A tryptophan on one of the target's helices marks the nonpolar end of this binding site, which stretches across loops rich in prolines and aromatic rings to a cluster of charged side chains. The target is an endonuclease/exonuclease/phosphatase domain-containing protein from Spirochaetia, and the binder is a 72-residue miniprotein with two helices. All structures and outcomes here are a model's predictions, plausible but untested by experiment.

Target sequence: MVLRLLTYNIHKAIGTDRRYRPERVAEILHQSGADILCLQEVDFSVPRSHNDDLAHRLAEALGFHCSLGLNVFLKRGAYGNAILSKYPIVHTENLNITWGIKKARGCLMSRIETPAGDVAVLNMHLGLAGFERIRQVRMILESSFLQTVQSLPTVIVGDTNDRAEKVDRLFNRKGYIDTSSVRVKPAVAKKTVQLPDWRKLKNIKDIKEIRSLGIPVDLQTFPSYSPFPLIRIDKVFVNNRFEIRAHEVIRNGHTRIASDHLPVQVDLHVL

Starting binder: SEEEFARQFIRLFEEFVREALRSTDRYFRRRRRDDDDDDDDDDYYDLRRDHRRLFRRFLRKLRRLQRKYERS

Predicted complex (target, then binder):
């Protein structure tokens, strides 16, 4: 069985056009064909998002099960992470990974009953400081939830905010593999005659053109609205009970507007 | 020559990428110091505006380079 999973920091469904449009996000999620959706920056009863229960609104549009982990409590409403699943969510925990007095952060952790057996899905949104992220990853890796599900196919996803590979190394040391590893990294563009005829370029938007310049644009996730994304901070890690079949950053006319992050989609074969 | 054009183009493009990355770093540094995410839209548009400005500057330099080598 191949399980399709998507991670997406949806920015409260407020796009680069300053408009709250949950229907635009729902359309992106629907067109992805994902079985499991891991969302970050999901508002609940906040005025900027029209006091909606955004997670359940998106789940209803898809006909999916929903778990919501609220982390930041505002004067009015809250926000956090959500897991939406085509399959039943049979257990959920929201791990508090807040460090010190910094912004409240969580890792939403669910056990999902799929036709191929139960899988564990962890949806994280890490802090903006490097030392903070290291401690948060340790808290996730040392959680009782992970010990409880250690025999299951496990995927840990989300907005790492990590431009360095320090978070990646911590997960890798514990047997979690970055799904982007199935992608061939572009060669650095040579400064010789063999380049395309750049003298006629009017606009650099084509992935082939950007890759030819040595930038792994097909892996970058932020920002969505620049001529091309510049950094990869939305990541997926799996244990050895999954086989990685595909890893794709979804970049199109809709995803460039709907959020400041691009969604990452992975195809995982349950072993 | 095509080789010299290619070298100059890559230099301009790398300059743009470095400037855009520095702008992105400043954005994240401001967000680290500012606890309040309620006003994300202002930071969001500041970064977008900055990246658009940098890209337009790159395109102007590129057009200048193109004209130089079309005449040569």
């Amino acid at each position: 069985m191949v399980l399709r999973l998507l991670t997406y920091n949806i920015h409260k469904a407020i796009g680069t056009d300053r408009r709250y449009r949950p229907e635009r996000v729902a359309e992106i999620l629907h067109q992805s064909g994902a079985d499991i959706l891991c969302l970050q920056e999901v508002d609940f009863s906040v005025p900027r998002s029209h006091n909606d229960d955004l997670a359940h609104r998106l789940a209803e549009a898809l006909g999916f099960h929903c778990s919501l982990g609220l982390n930041v409590f505002l004067k009015r409403g809250a926000y956090g992470n959500a897991i939406l699943s085509k399959y039943p969510i049979v257990h959920t925990e929201n791990l508090n990974i807040t460090w010190g007095i910094k912004k409240a952060r969580g890792c939403l952790m669910s056990r999902i009953e799929t036709p191929a057996g139960d899988v564990a899905v962890l949806n994280m949104h890490l802090g903006l400081a490097g030392f903070e992220r290291i401690r948060q990853v340790r808290m996730i890796l040392e959680s009782s939830f992970l010990q409880t599900v250690q025999s299951l196919p496990t995927v840990i996803v989300g907005d790492t905010n990590d431009r360095a590979e320090k978070v990646d190394r911590l997960f890798n040391r514990k047997g979690y593999i970055d799904t982007s590893s199935v992608r061939v990294k572009p060669a650095v563009a040579k400064k010789t005659v063999q380049l395309p005829d750049w003298r006629k370029l009017k606009n650099i938007k084509d992935i082939k053109e950007i890759r030819s310049l040595g930038i792994p644009v097909d892996l970058q996730t932020f920002p969505s609205y620049s001529p091309f994304p510049l950094i990869r901070i939305d990541k997926v890690f799996v244990n050895n009970r999954f086989e990685i079949r595909a890893h794709e950053v979804i970049r199109n006319g809709h995803t460039r507007i709907a959020s400041d992050h691009l969604p990452v989609q992975v195809d995982l074969h349950v072993l | 020559s095509e080789e010299e054009f290619a070298r100059q183009f890559i230099r301009l493009f790398e300059e743009f990428v470095r400037e855009a990355l520095r702008s992105t770093d400043r954005y994240f540094r401001r967000r680290r110091r500012d606890d309040d995410d309620d006003d994300d839209d202002d930071d969001y548009y500041d970064l977008r505006r900055d990246h658009r400005r940098l890209f337009r500057r790159f395109l102007r330099k590129l057009r200048r380079l193109q004209r130089k080598y079309e005449r040569s």

Each round makes substitutions in the reference, the best binder so far, which is initially the starting design.

Q: What do F9L and Q66E do to the starting design?

A: The variant is predicted to bind worse. Binder Phe9 lies against target Leu201 and Leu213, whereas leucine contacts Trp198 and Leu201. Binder Gln66 hydrogen-bonds to the backbone of target Trp198, while glutamate, which lacks an amide donor, only grazes Lys202. Either loss could be responsible.

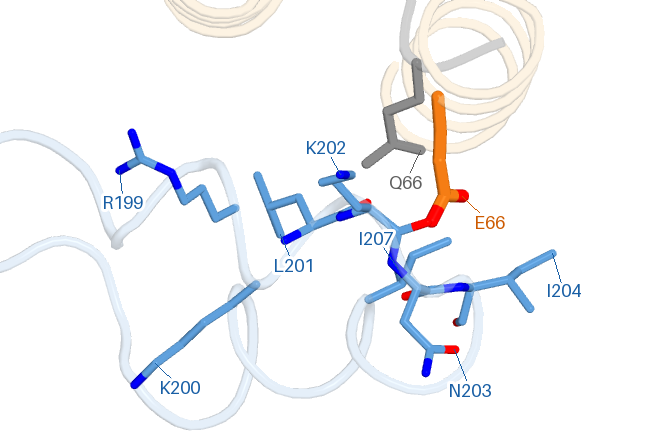
Q66E near target Leu201 and Lys202, with the old side chain gray, the new one orange and target residues blue. Dashes in these pictures mark polar contacts in a single prediction; the text follows the consensus of the predictions, so the two can differ.

Q: How does the binder fare with D37N and R48L?

A: It scores about the same. Asparagine trades binder Asp37's links to target Tyr79 and Lys103 for contact with Val72. Leucine loses binder Arg48's hydrogen bond to the backbone of target Thr16 but rests against Thr16 and Tyr225. These polar bonds seem replaceable.

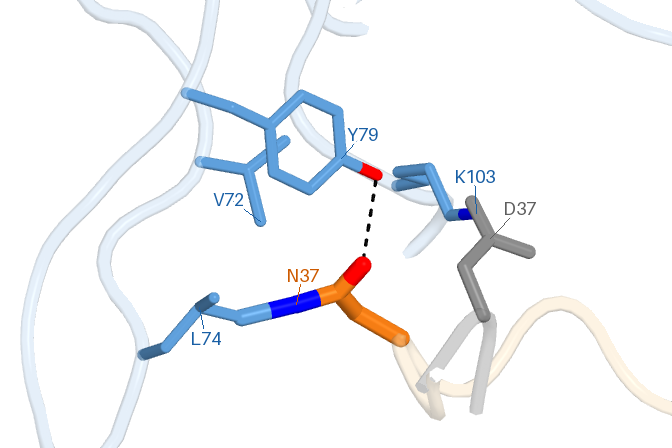
D37N with target Val72, Tyr79 and Lys103.

Q: What if R48L comes with L47Y?

A: Predicted binding is essentially unchanged. Tyrosine keeps binder Leu47's contact with target Phe222 and adds Pro223, while the new Leu48 stays on target Tyr225. The added surface brings no evident net gain.

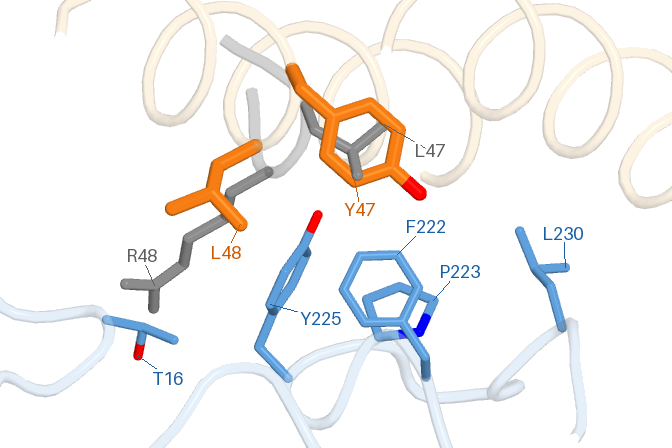
L47Y and R48L with target Phe222, Pro223 and Tyr225.

Q: What follows from F9V and Y27E?

A: This pair is inferior by the score. Valine contacts target Pro196 in place of Leu201 and Leu213, glutamate gives up binder Tyr27's contact with target Phe222, and the binder shifts. Both rings Phe9 and Tyr27 may help seat the binder's first helix, though their effects cannot be separated here.

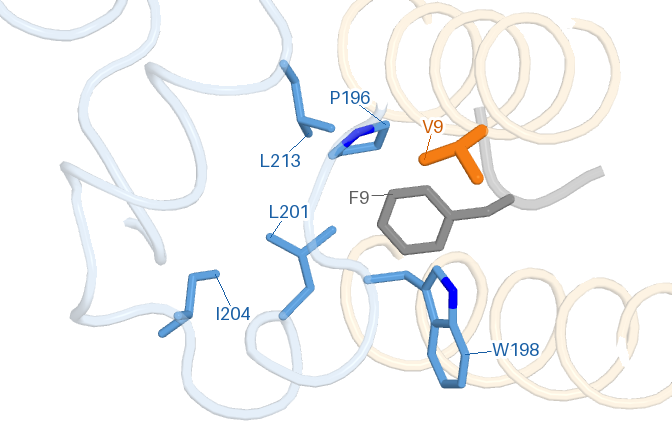
F9V with target Pro196, Leu201 and Leu213.

Q: How do F28I and F55G compare with the reference?

A: The variant is predicted to bind far worse. Binder Phe28 spans target Leu128, Phe222 and Ile231, but isoleucine merely brushes Ile231. Glycine removes the binder's Phe55 ring from target Pro227, and the binder changes position. Glycine also tends to destabilize helices, which may add to the cost.

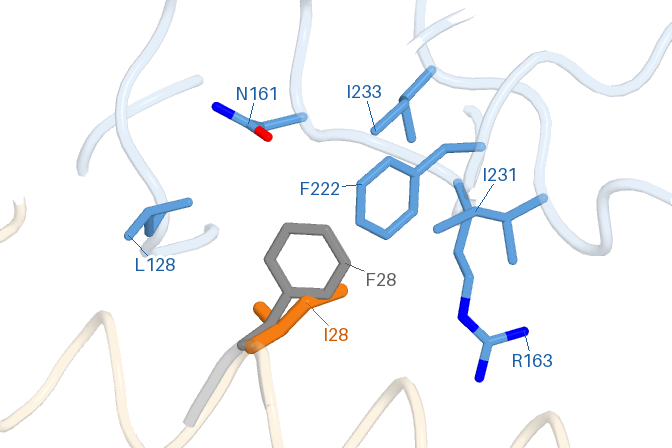
F28I with target Leu128, Phe222 and Ile231.

Q: What comes of D37K and H51M?

A: The score hardly moves. Lysine forfeits binder Asp37's bonds to target Tyr79 and Lys103, again suggesting they are dispensable. Binder His51 contacts target Pro223 and hydrogen-bonds to Ser226, whereas methionine lies along Ser226 and Leu230, apparently an even exchange.

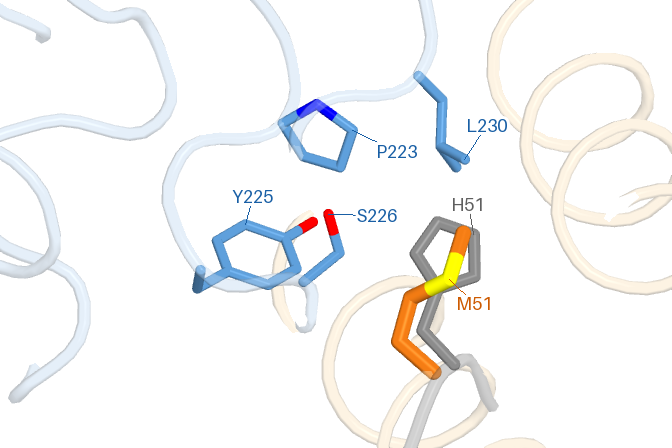
H51M with target Pro223, Ser226 and Leu230.

Q: What happens with D43I and Y44R?

A: This design is predicted to bind better, and it becomes the reference with both substitutions. Binder Tyr44 rests on target Thr16, Tyr225 and Asp260. Arginine instead hydrogen-bonds to target His11 and forms salt bridges with Glu41 and Asp260, acids that plausibly outweigh the nearby positive Lys12. Binder position 43 makes no lasting contact either way, so arginine is the likelier cause, although isoleucine could act through the helix.

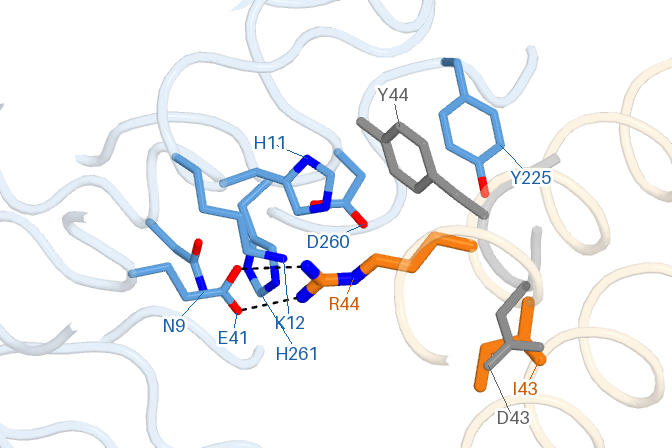
Y44R and D43I with target His11, Lys12, Glu41 and Asp260.

Q: How does the new reference respond to F28G and D35L?

A: It comes out roughly level. Glycine abandons nearly all of binder Phe28's packing on target Leu128, Arg163, Phe222 and Ile231. In the binder's loop, leucine only skims target Lys103, as Asp35 does. The contacts do not explain this tolerance, but it casts suspicion on F55G for the earlier drop with F28I.

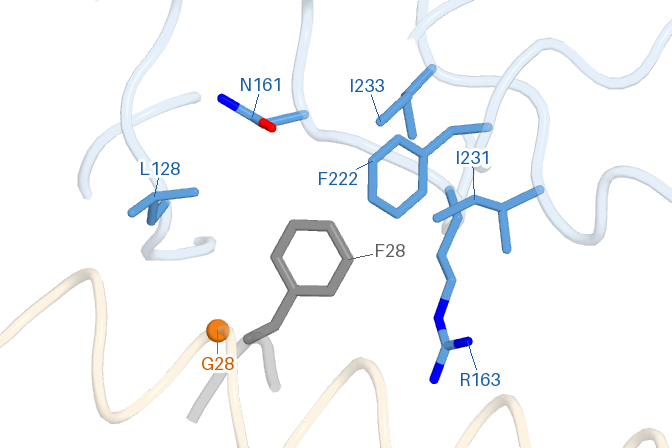
F28G with target Leu128, Arg163, Phe222 and Ile231.

Q: What is the effect of F58T and Q66D?

A: Predicted binding stays much the same. Binder Phe58 only grazes target Ile207 in this reference, so threonine has little to lose. Aspartate drops binder Gln66's hydrogen bond to target Trp198 but still touches that residue and pairs with Arg199, which may compensate.

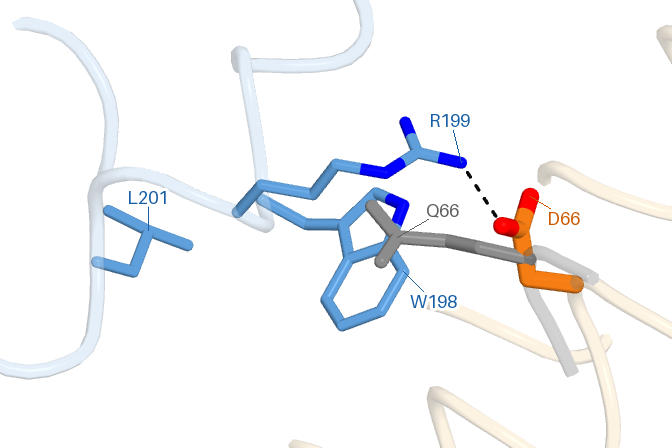
Q66D with target Trp198 and Arg199.

Q: Where do L12V and Y45E leave the design?

A: It is about even with the reference. Binder position 12 has no consistent target contact before or after. Binder Tyr45 hydrogen-bonds to the backbone of target Gly15 and lies on Thr16 and Arg18. Glutamate forms a salt bridge with Arg18 instead, seemingly a comparable way to engage it.

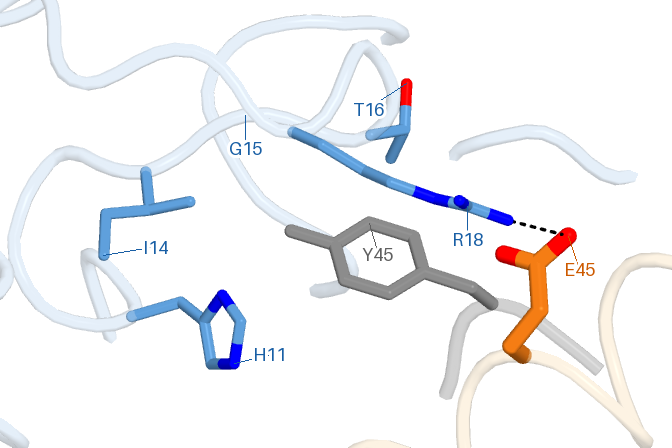
Y45E with target Gly15, Thr16 and Arg18.

Q: What about R32E and Q66L?

A: The score shows no clear change. Glutamate keeps binder Arg32's packing on target Leu128 and Ala129 while removing a positive charge near Arg163. Leucine exchanges binder Gln66's hold on target Trp198 for contact with Leu201, so that hydrogen bond again looks optional.

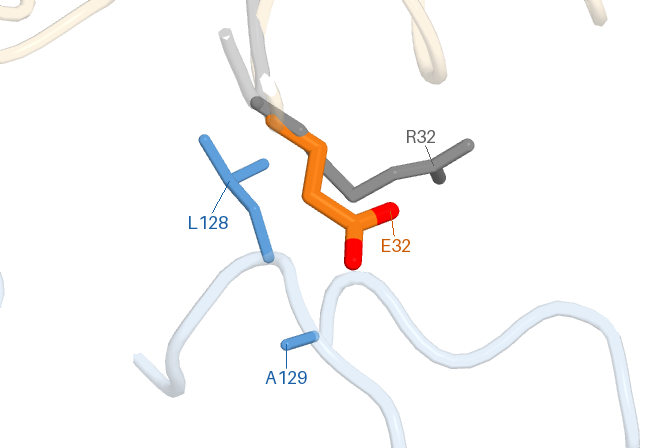
R32E with target Leu128 and Ala129.

Q: What results from F28R and R44S?

A: The pair is far inferior by the score. Replacing binder Phe28 with arginine adds hydrogen bonds to target Asn161 but brings like charge near Arg133. Serine loses binder Arg44's bonds to target His11, Glu41 and Asp260, leaving a backbone hydrogen bond to Tyr225. Since the F28G variant tolerates losing the ring, the broken salt bridges or the new repulsion are likelier causes.

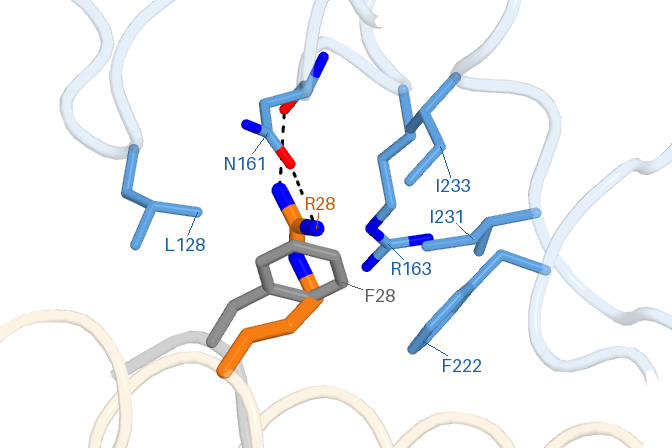
F28R with target Leu128, Asn161 and Ile231.

Q: How do F16Y and E70L turn out?

A: They leave predicted binding about where it is. Binder Phe16 sits against target Pro227 and Phe228, which tyrosine touches only lightly. Near the binder's end, leucine swaps Glu70's contact with target Trp198 for Lys202. New contacts between binder Glu2 and target Trp198 may offset the looser fit.

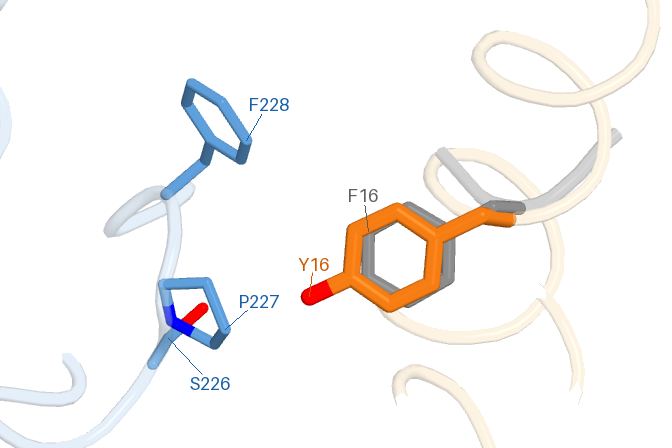
F16Y with target Ser226, Pro227 and Phe228.

Q: What does the model make of Y27L and R48W?

A: It predicts worse binding. Leucine fails to keep binder Tyr27's contact with target Phe222. Tryptophan lies on target Thr16 and Tyr225 but lacks binder Arg48's backbone hydrogen bond to Tyr225. Both replacements of Tyr27 belong to poorer variants, while both R48L variants hold level, which points to Tyr27, though tryptophan's bulk could also hurt.

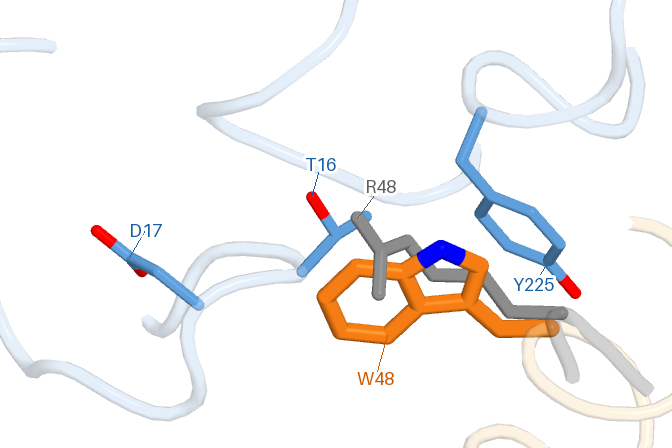
R48W with target Thr16 and Tyr225.

Q: How does a binder carrying F5W and R31F perform?

A: It is predicted to bind much worse. Binder Phe5 contacts target Trp198, whereas tryptophan meets Leu195. Phenylalanine keeps binder Arg31's contact with target Leu128 and removes like charge near Lys103 and Arg105, which ought to help. Elsewhere, packing loosens at binder Phe13, Phe28 and Arg44, but the contacts do not fully explain so large a drop.

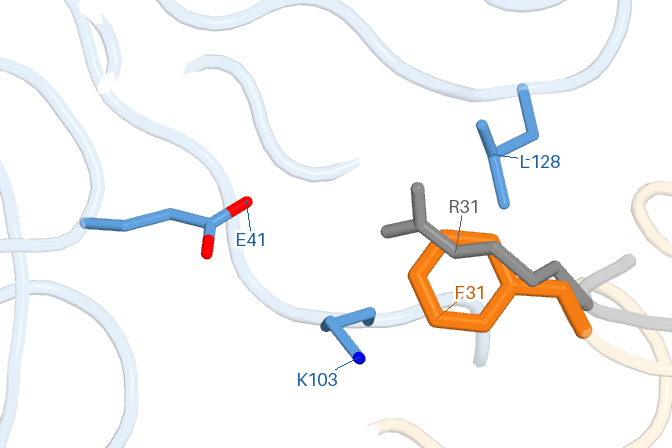
R31F with target Glu41, Lys103 and Leu128.

Q: What do F5Y and R44K bring?

A: The result is inferior by the score. Tyrosine loses binder Phe5's contact with target Trp198. Lysine keeps binder Arg44's bonds to target His11 and Asp260 but misses Glu41, and binder Asp41 lets go of target His11 and Lys12. Arginine's broad guanidinium group probably spans the two acids better, though F5Y may share the blame.

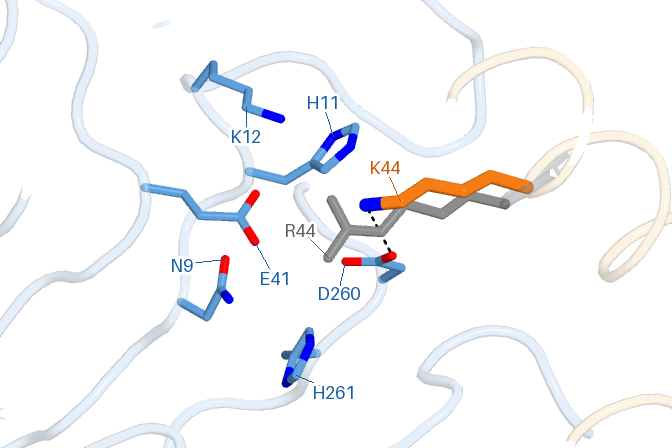
R44K with target His11, Lys12, Glu41 and Asp260.

Q: What is the outcome of T24I and F55W?

A: The design is superior by the score, and both substitutions are kept. Binder Thr24 touches target Phe222, while isoleucine settles against Leu230 and Ile231, nonpolar neighbors that should suit it. Tryptophan retains binder Phe55's contact with target Pro227, though not with Ile204 or Ile207. Rings stack well on proline, so a broader one may help, but neither substitution is tested alone.

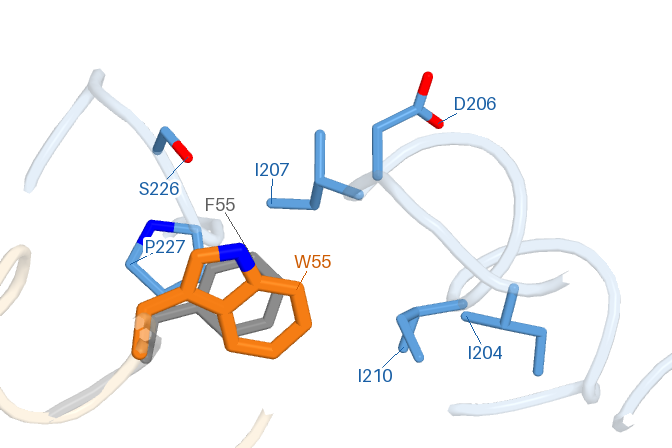
F55W with target Ile204, Ile207 and Pro227.

The best design carries T24I, D43I, Y44R and F55W. It is predicted to bind far better than the starting design, and the model is confident of its interface.

Final binder: SEEEFARQFIRLFEEFVREALRSIDRYFRRRRRDDDDDDDDDIRYDLRRDHRRLWRRFLRKLRRLQRKYERS

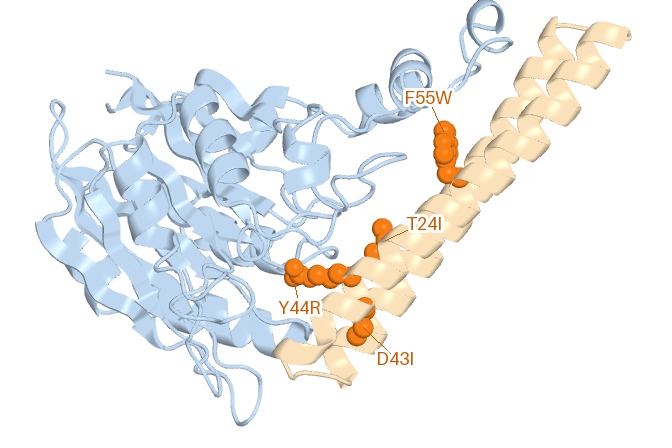
The final complex, with the target pale blue, the binder pale orange and side chains that differ from the start as orange spheres.

The predictions favor a binder that joins a charged anchor to a long nonpolar face. The anchor is arginine at binder position 44, reaching target His11, Glu41 and Asp260. Along the face, they favor isoleucine at binder position 24 against target Leu230 and Ile231, a large ring at 55 on Pro227, tyrosine at 27 on Phe222 and phenylalanine at 9 by Leu201. Binder Phe13, never varied, also contributes packing against target Ile210, Ile215 and Phe228. Binder positions 32, 37, 45, 47, 51 and 66 appear more forgiving.

Because substitutions come in pairs, the warnings are inferences. The predictions disfavor serine or lysine at binder position 44, glycine at 55, smaller side chains at 9 or 27, and arginine at 28 near target Arg133. Binder Phe5 and Arg31 are also safer left alone, although their contacts do not fully show why.